# Editing a nanobody against a Rieske iron-sulfur subunit

The target is the Rieske iron-sulfur subunit of the cytochrome bc1 complex from Nocardiopsaceae.

Target sequence: MSRRRLLGTAGAAAAVTAVSACGEPPSPQEVRRGHVVGQTTDVPEGGGKVFSHSKLVVTQPEEGEYKAFSAACTHGGCTVQEVDGEVIRCLCHGSEFDMVSGEPLAGPAKEPLAPFTVTIDGTDIILD

Starting nanobody, numbered sequentially along the chain: ELQLVESGGGLVQAGGSLTVSCAASGDISNIRSMGWSRQAPGKERELVAEITRRDRTRYADTVKGRFTISRDNAKNTLYLQMNSLKPEDTAMYYCAALQRLTPYKAKKHWGQGTQVTVSG

The predicted pose of the binder on its target:
Amino acid sequence: MSRRRLLGTAGAAAAVTAVSACGEPPSPQEVRRGHVVGQTTDVPEGGGKVFSHSKLVVTQPEEGEYKAFSAACTHGGCTVQEVDGEVIRCLCHGSEFDMVSGEPLAGPAKEPLAPFTVTIDGTDIILD
Amino acid sequence: ELQLVESGGGLVQAGGSLTVSCAASGDISNIRSMGWSRQAPGKERELVAEITRRDRTRYADTVKGRFTISRDNAKNTLYLQMNSLKPEDTAMYYCAALQRLTPYKAKKHWGQGTQVTVSG
């Protein structure tokens, strides 16, 4: 009952989102608020970590500052594989995105990664 | 504006060595990383090697142990030493730099490229 959280605390058409989860992994937009994406101990400072289960990439551009993006590469839909050199990389065709803004930097992708916000609770990274 | 100019490409025999260079000029502020990428005919451009402002290096698996990236900050020059060259290393080699223009915006700059051809 309490975990139902009325979906209305998000104030949205939550019933529609439940249907979209059938038959495919959820997009980050379909993940419930309060979902634990992963742990801060897995996200290097000046770098990032791809959390494939949540289909999110979380970066830490400065100590204690976290950014989150969809891990779905905007060219062809591959999941991005790594964060190195302040760059989120999709190795399928060499697309690269800024770890701070999600903007495309190189390769065939032309659109930024969709941004998300997270809250840190202890070491938990929580999707807002 | 940041400008990158590569040099040192050429024809080299298989098993040989070559160094390519990349001179950075103009607005060289806030460069976060520099690197080399290559593109062979009919193939996608691929990252070869990268060095960050904290001197962390990264190499493509296909070149590990054979190629070495380095830089000379006094000359604003990036180097790629290529040893044990193979015909499959034949490509146009591009210098790239990631520059942070504002706290929220970065740009990847590219040189014009230098051709490396490995015969044999």
């Amino acid at each position: 009952m309490s975990r139902r959280r009325l979906l209305g605390t998000a104030g949205a058409a939550a019933a529609v989102t439940a249907v979209s989860a059938c038959g495919e992994p959820p997009s980050p937009q379909e993940v419930r608020r309060g979902h634990v994406v992963g742990q801060t101990t897995d996200v290097p400072e000046g770098g990032g970590k791809v959390f494939s289960h949540s289909k999110l990439v979380v970066t830490q551009p400065e100590e204690g500052e976290y950014k989150a993006f969809s891990a779905a590469c905007t060219h062809g839909g591959c999941t991005v594989q790594e964060v190195d050199g302040e760059v989120i990389r999709c190795l399928c065709h060499g697309s690269e995105f800024d770890m701070v803004s999600g903007e495309p930097l190189a390769g065939p992708a032309k659109e930024p990664l969709a941004p998300f916000t997270v809250t840190i609770d202890g070491t938990d990274i929580i999707l807002d | 504006e940041l400008q990158l100019v590569e040099s040192g490409g050429g024809l080299v025999q298989a098993g040989g060595s070559l160094t390519v260079s990349c001179a950075a000029s103009g607005d060289i502020s806030n460069i976060r990383s520099m690197g080399w990428s290559r593109q062979a005919p009919g193939k996608e451009r691929e990252l070869v090697a990268e060095i960050t402002r904290r001197d962390r290096t990264r190499y493509a698996d296909t070149v590990k142990g054979r190629f070495t990236i380095s830089r000379d900050n006094a000359k604003n020059t990036l180097y790629l030493q290529m040893n044990s060259l193979k015909p499959e290393d034949t490509a146009m080699y591009y210098c790239a730099a990631l520059q942070r223009l504002t706290p929220y915006k970065a740009k990847k700059h590219w040189g014009q490229g230098t051709q490396v051809t490995v015969s044999g």

Every structure here, and every gain, loss or lack of change in binding, is computed rather than measured.

## Step 1: P103W and K108V

Editing the binder's CDR3 loop with P103W and K108V gives a design that scores far below the starting nanobody, which serves as the reference. Binder K108 originally forms a salt bridge with target E96, despite lying near the positive target R89, while P103 only grazes target V100. Valine cannot keep that bridge, and tryptophan replaces a rigid proline with a bulky ring. The model cannot place the variant reliably, so either edit could be responsible, and neither is kept.

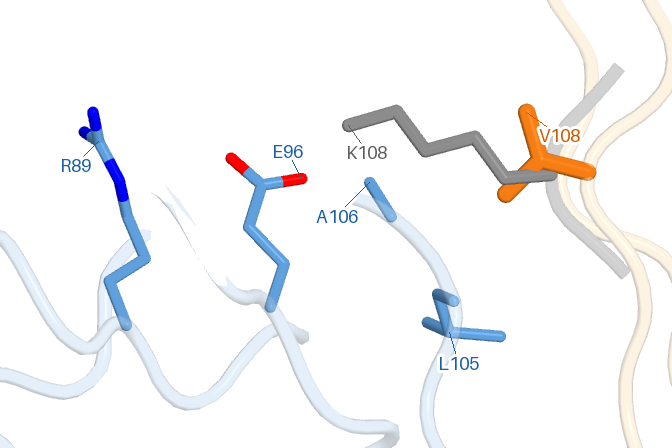
The K108V edit near target R89, E96, L105 and A106, with the old side chain in gray, the new one in orange and target residues in blue. Each close-up shows one of several predicted models, with close polar atoms joined by dashes; the text follows the consensus of the predictions, so the two can differ.

## Step 2: R100Y and A106Q

With R100Y and A106Q, predicted affinity decreases sharply. In the reference, binder R100 forms salt bridges with target E86 and D98 and rests against target V100, and binder A106 lightly touches target D98 and L105. Tyrosine lacks the charge to pair with those acids, and glutamine needs more room than alanine. Both explanations are plausible, but the variant has no dependable bound structure to check them against. The edits are discarded.

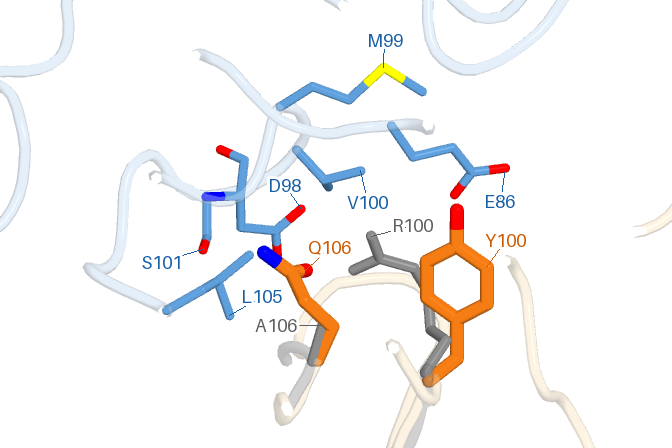
R100Y and A106Q laid onto the reference pose, with target E86, D98, M99, V100, S101 and L105.

## Step 3: P103M and A106K

The pair P103M and A106K is predicted to diminish binding greatly. Both original residues make only marginal contact, and no convincing binding mode emerges for the variant, so the contacts do not explain the loss. The proline and alanine may matter more for the shape and fit of CDR3 than for what they touch. The reference stands.

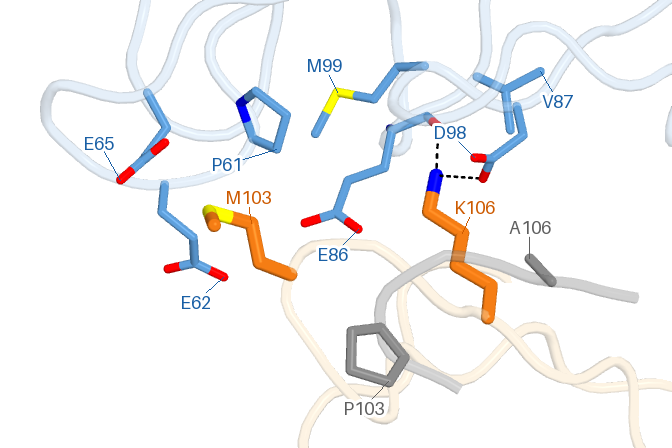
A106K and P103M, with target residues including E86, V87, D98 and M99.

## Step 4: R58Y

R58Y, in CDR2, leaves predicted affinity about the same. Binder R58 forms salt bridges with target E82 and D84 and lies against D84, but it also brings positive charge close to target R89. Tyrosine merely brushes D84. The lost attraction may be roughly balanced by relief from repulsion. The edit is not carried forward.

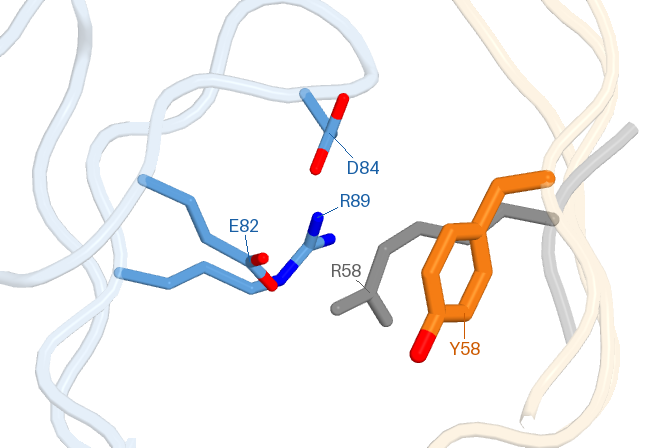
R58Y beside target E82, D84 and R89.

## Step 5: R58K

R58K scores above the reference. Lysine preserves the salt bridges with target E82 and D84 and the packing against D84, and in this structure it avoids the close approach to target R89. Its more compact charged group probably keeps the attraction that tyrosine gives up, with less repulsion than arginine. The gain comes even though binder R53 loses its salt bridge with target E86. This design becomes the reference.

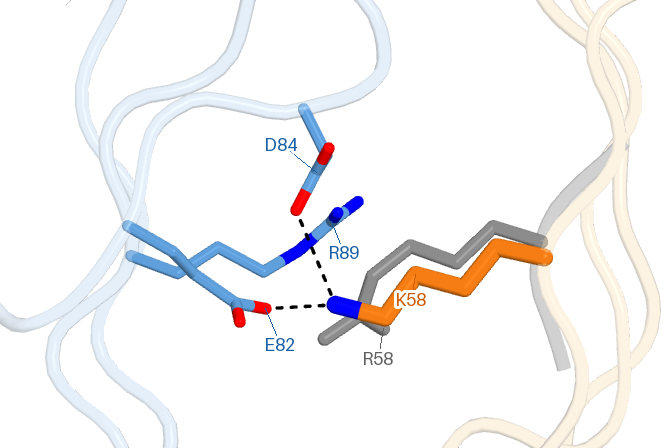
R58K beside target E82, D84 and R89.

## Step 6: E50K

The predicted effect of E50K is strongly negative. Binder E50, in CDR2, forms a salt bridge with target R89. Reversing its charge presumably turns that attraction into repulsion, although the variant's position on the target is too uncertain to show this. Even a largely acidic surface can have a basic residue that calls for an acidic partner. E50 stays.

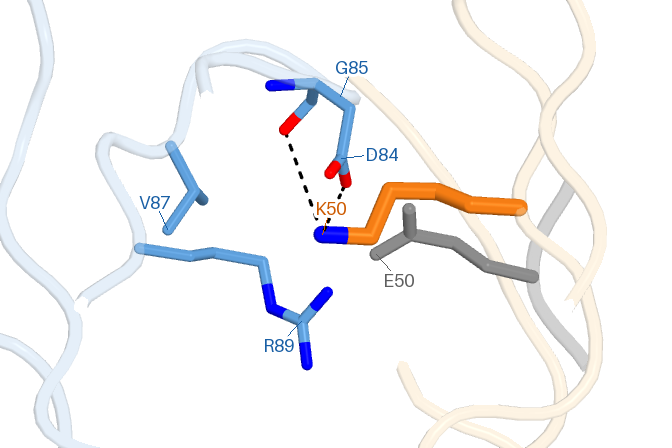
E50K with target D84, G85, V87 and R89.

## Step 7: R54K and Y104E

Together, R54K and Y104E make the nanobody more likely to bind, by the model. Binder position 54 has no persistent target contact as either arginine or lysine. In CDR3, Y104 skims target K67, D98, V100 and S101, and glutamate keeps these faint contacts except the one with K67. The contacts do not account for the gain, and neither edit can be credited alone. Both join R58K in the reference.

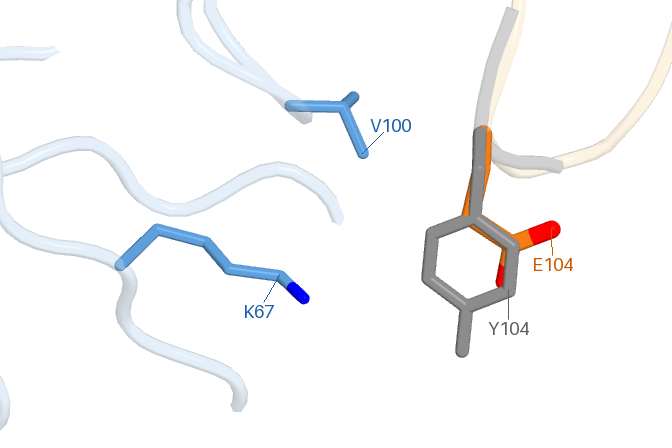
Y104E with target K67 and V100.

## Step 8: S33Q

S33Q, in CDR1, is predicted to boost binding. The binder's serine hydrogen-bonds to the backbone of target G85, whereas glutamine bonds to the backbone of D84 and E86 on either side. Its longer reach and its amide, which can both donate and accept hydrogen bonds, seem to suit this target loop.

Some like charges also draw closer: binder E50 to target D84, and binder K58 to target R89. Whatever they cost is apparently outweighed, and Q33 enters the reference.

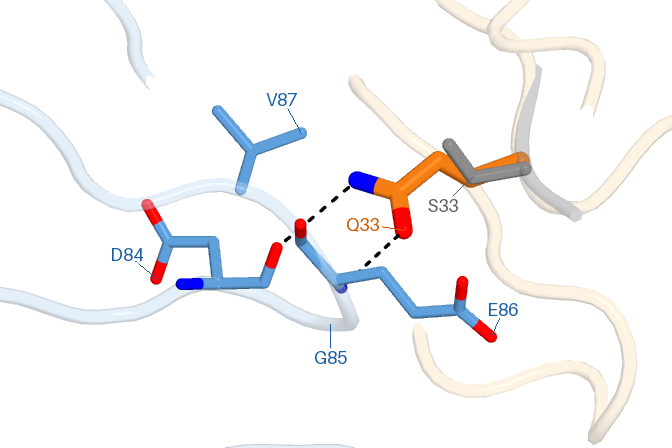
S33Q with target D84, G85, E86 and V87.

## Step 9: T57I

A design carrying T57I scores about level with the reference. Neither threonine nor isoleucine makes lasting contact with the target from this CDR2 position, which probably explains why exchanging a polar side chain for a hydrophobic one matters so little. The reference retains T57.

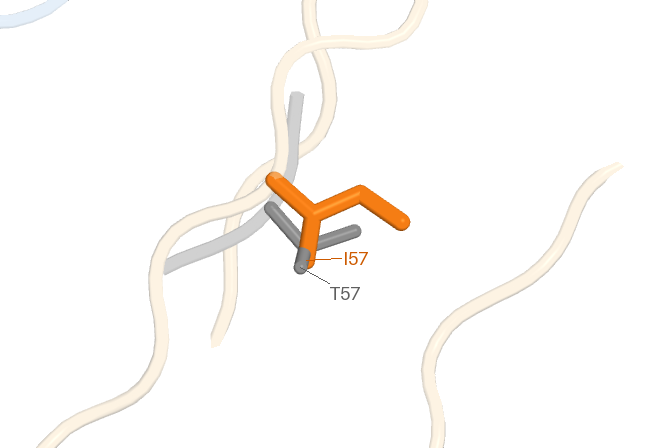
T57I, with no target residue near enough to be drawn.

## Step 10: L98D

Predicted affinity decreases with L98D. Binder L98, in CDR3, packs against target L105. Aspartate gives up this hydrophobic contact and puts a negative charge near target E96, and both changes probably contribute. New packing between binder K108 and target A106 is not enough to compensate, so the leucine remains.

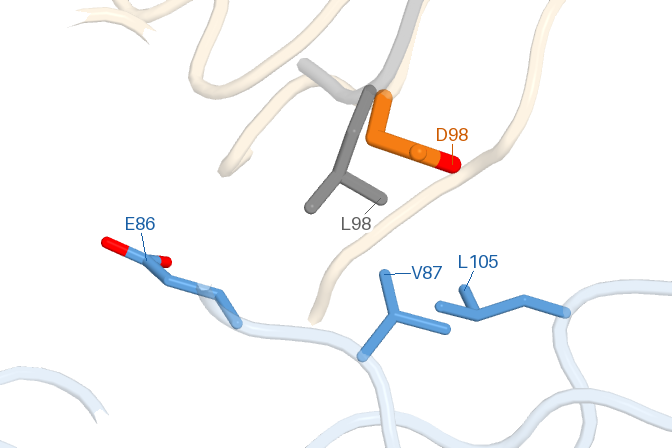
L98D with target E86, V87 and L105.

## Step 11: Q33I and K107E

Combining Q33I with K107E has a large negative predicted effect. The isoleucine side chain cannot make glutamine's backbone hydrogen bonds and only grazes target D84 through V87. Binder position 107 touches target L105 lightly before and after, though reversing its charge could be costly near an acidic surface. Binder E50 also comes close to the like-charged target E96. The lost hydrogen bonds are a plausible cause, but the edits cannot be separated, and both are dropped.

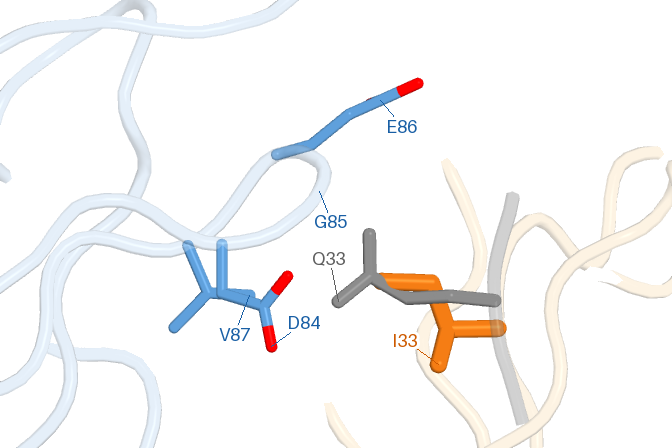
Q33I with target D84, G85, E86 and V87.

## Step 12: A106I

On its own, A106I scores far below the reference. Where the binder's alanine scarcely reaches target D98 and L105, isoleucine packs against them, but binder L98 loses its own packing with target L105. The larger side chain appears to crowd out an existing contact, so added packing at one position need not improve the whole interface. A need for a small residue here would also fit steps 2 and 3. Alanine is retained.

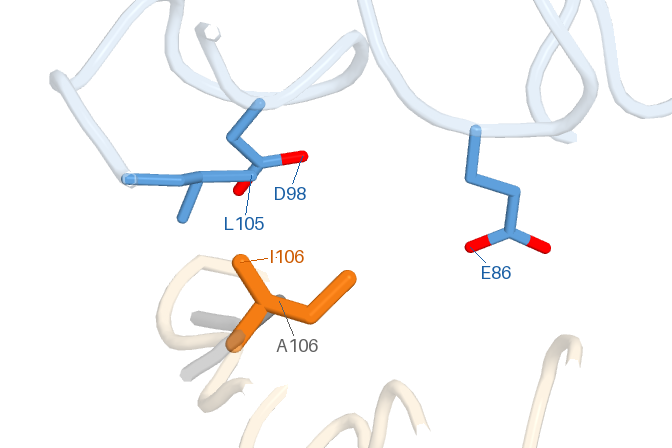
A106I with target E86, D98 and L105.

## Step 13: A106T and K108N

With A106T and K108N, the nanobody is much less likely to bind, by the model. Threonine packs against target D98 and L105 and adds a hydrogen bond to that aspartate. Meanwhile, binder K108's salt bridge and packing with target E96 give way to asparagine's faint contacts with target E96 and L105. The lost charge pair, the extra bulk at binder position 106, or both may outweigh the new hydrogen bond. Neither edit is adopted.

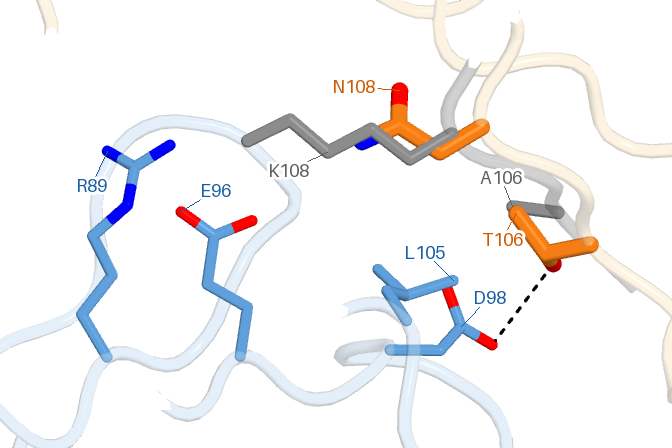
K108N and A106T with target R89, E96, D98 and L105.

## Step 14: Q33I and D55G

Pairing Q33I with D55G is predicted to diminish binding substantially. Isoleucine now rests against target G85, but the hydrogen bonds to the target backbone are again absent, and binder R100 loses its packing with target V100. Binder position 55 has no stable target contact in either form, although glycine could loosen CDR2. The parallel with step 11 casts suspicion on Q33I without isolating it. The reference is unchanged.

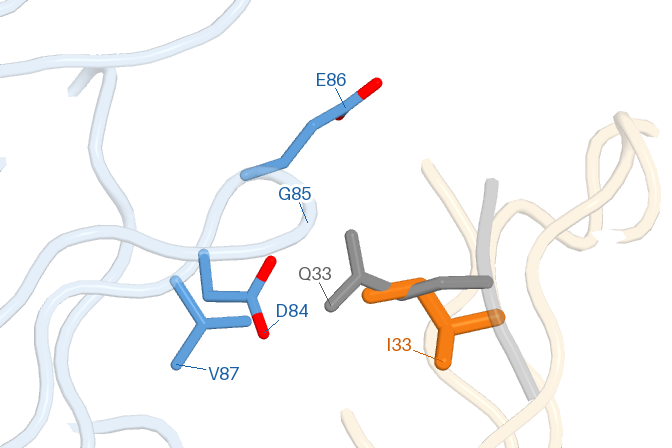
Q33I beside target D84, G85, E86 and V87.

## Step 15: Q33T and R53N

The variant with Q33T and R53N scores below the reference. Threonine packs against target G85 and, though polar, seems too short to reproduce glutamine's hydrogen bonds to the backbone of D84 and E86. In CDR2, R53N removes a positive charge and a slight contact with target E86. Either change could contribute, and both are set aside.

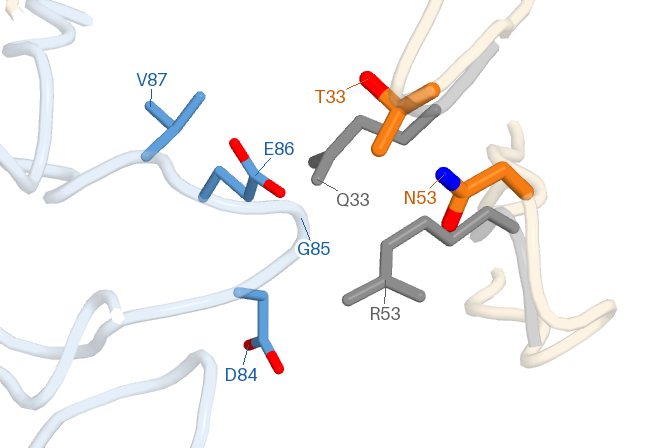
Q33T and R53N with target D84, G85, E86 and V87.

## Step 16: R32L and K105R

When R32L and K105R are made together, predicted affinity decreases steeply. Binder R32, in CDR1, both packs against target E86 and forms a salt bridge with it, whereas leucine keeps only the packing. K105R preserves the binder's charge and its light contact with target D98. The lost salt bridge is therefore the likelier explanation, although R32L is not tested alone. Neither edit is kept.

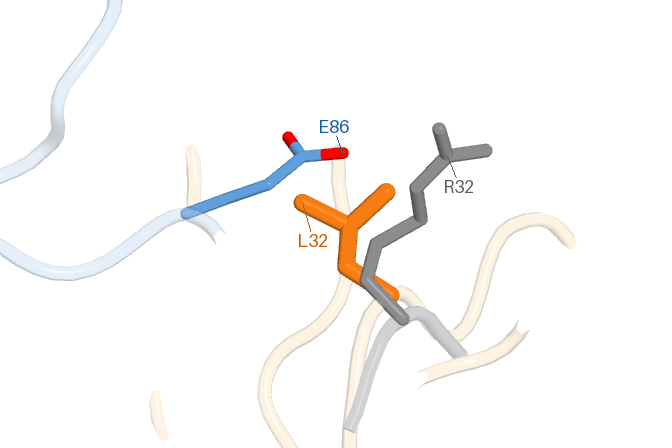
R32L with target E86.

## The resulting design

The best design is the reference established in step 8, carrying S33Q, R54K, R58K and Y104E. It scores far above the starting nanobody, and its interface is predicted with confidence.

Final sequence: ELQLVESGGGLVQAGGSLTVSCAASGDISNIRQMGWSRQAPGKERELVAEITRKDRTKYADTVKGRFTISRDNAKNTLYLQMNSLKPEDTAMYYCAALQRLTPEKAKKHWGQGTQVTVSG

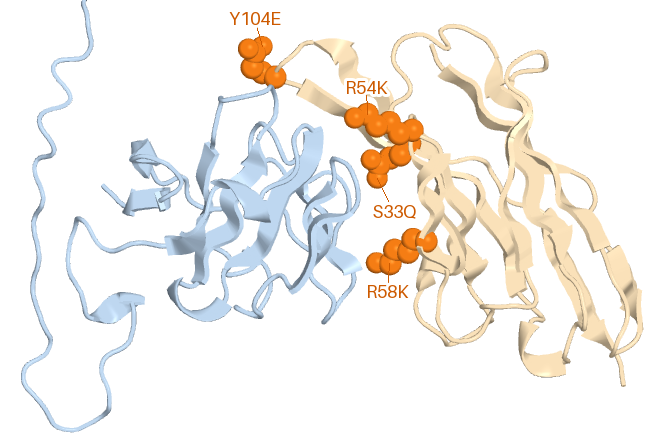
The whole final complex, with the target in pale blue, the binder in pale orange and the side chains changed by S33Q, R54K, R58K and Y104E as orange spheres.

## What this target wants from a binder

The predictions favor a binder that matches this mostly acidic surface charge by charge. Binder R32 pairs with target E86, binder K58 with target E82 and D84, binder R100 with target E86 and D98, and binder K108 with target E96. At position 58, lysine is preferred over arginine and tyrosine, while support for the other basic residues comes from their contacts and from paired edits. The target's own basic residue at this site, R89, calls for an acid at binder position 50.

Beyond charge, the model favors glutamine at binder position 33 to hydrogen-bond with the target backbone, leucine at 98 to cover target L105, and a small alanine at 106. Binder K54 and E104 are favored as a pair, for reasons the contacts leave open.

The edits to avoid, on these predictions, are those that remove or reverse the paired charges, place an acid at binder position 98, trade the hydrogen bonds of Q33 for packing, or enlarge binder position 106, even when the larger side chain makes new contacts of its own.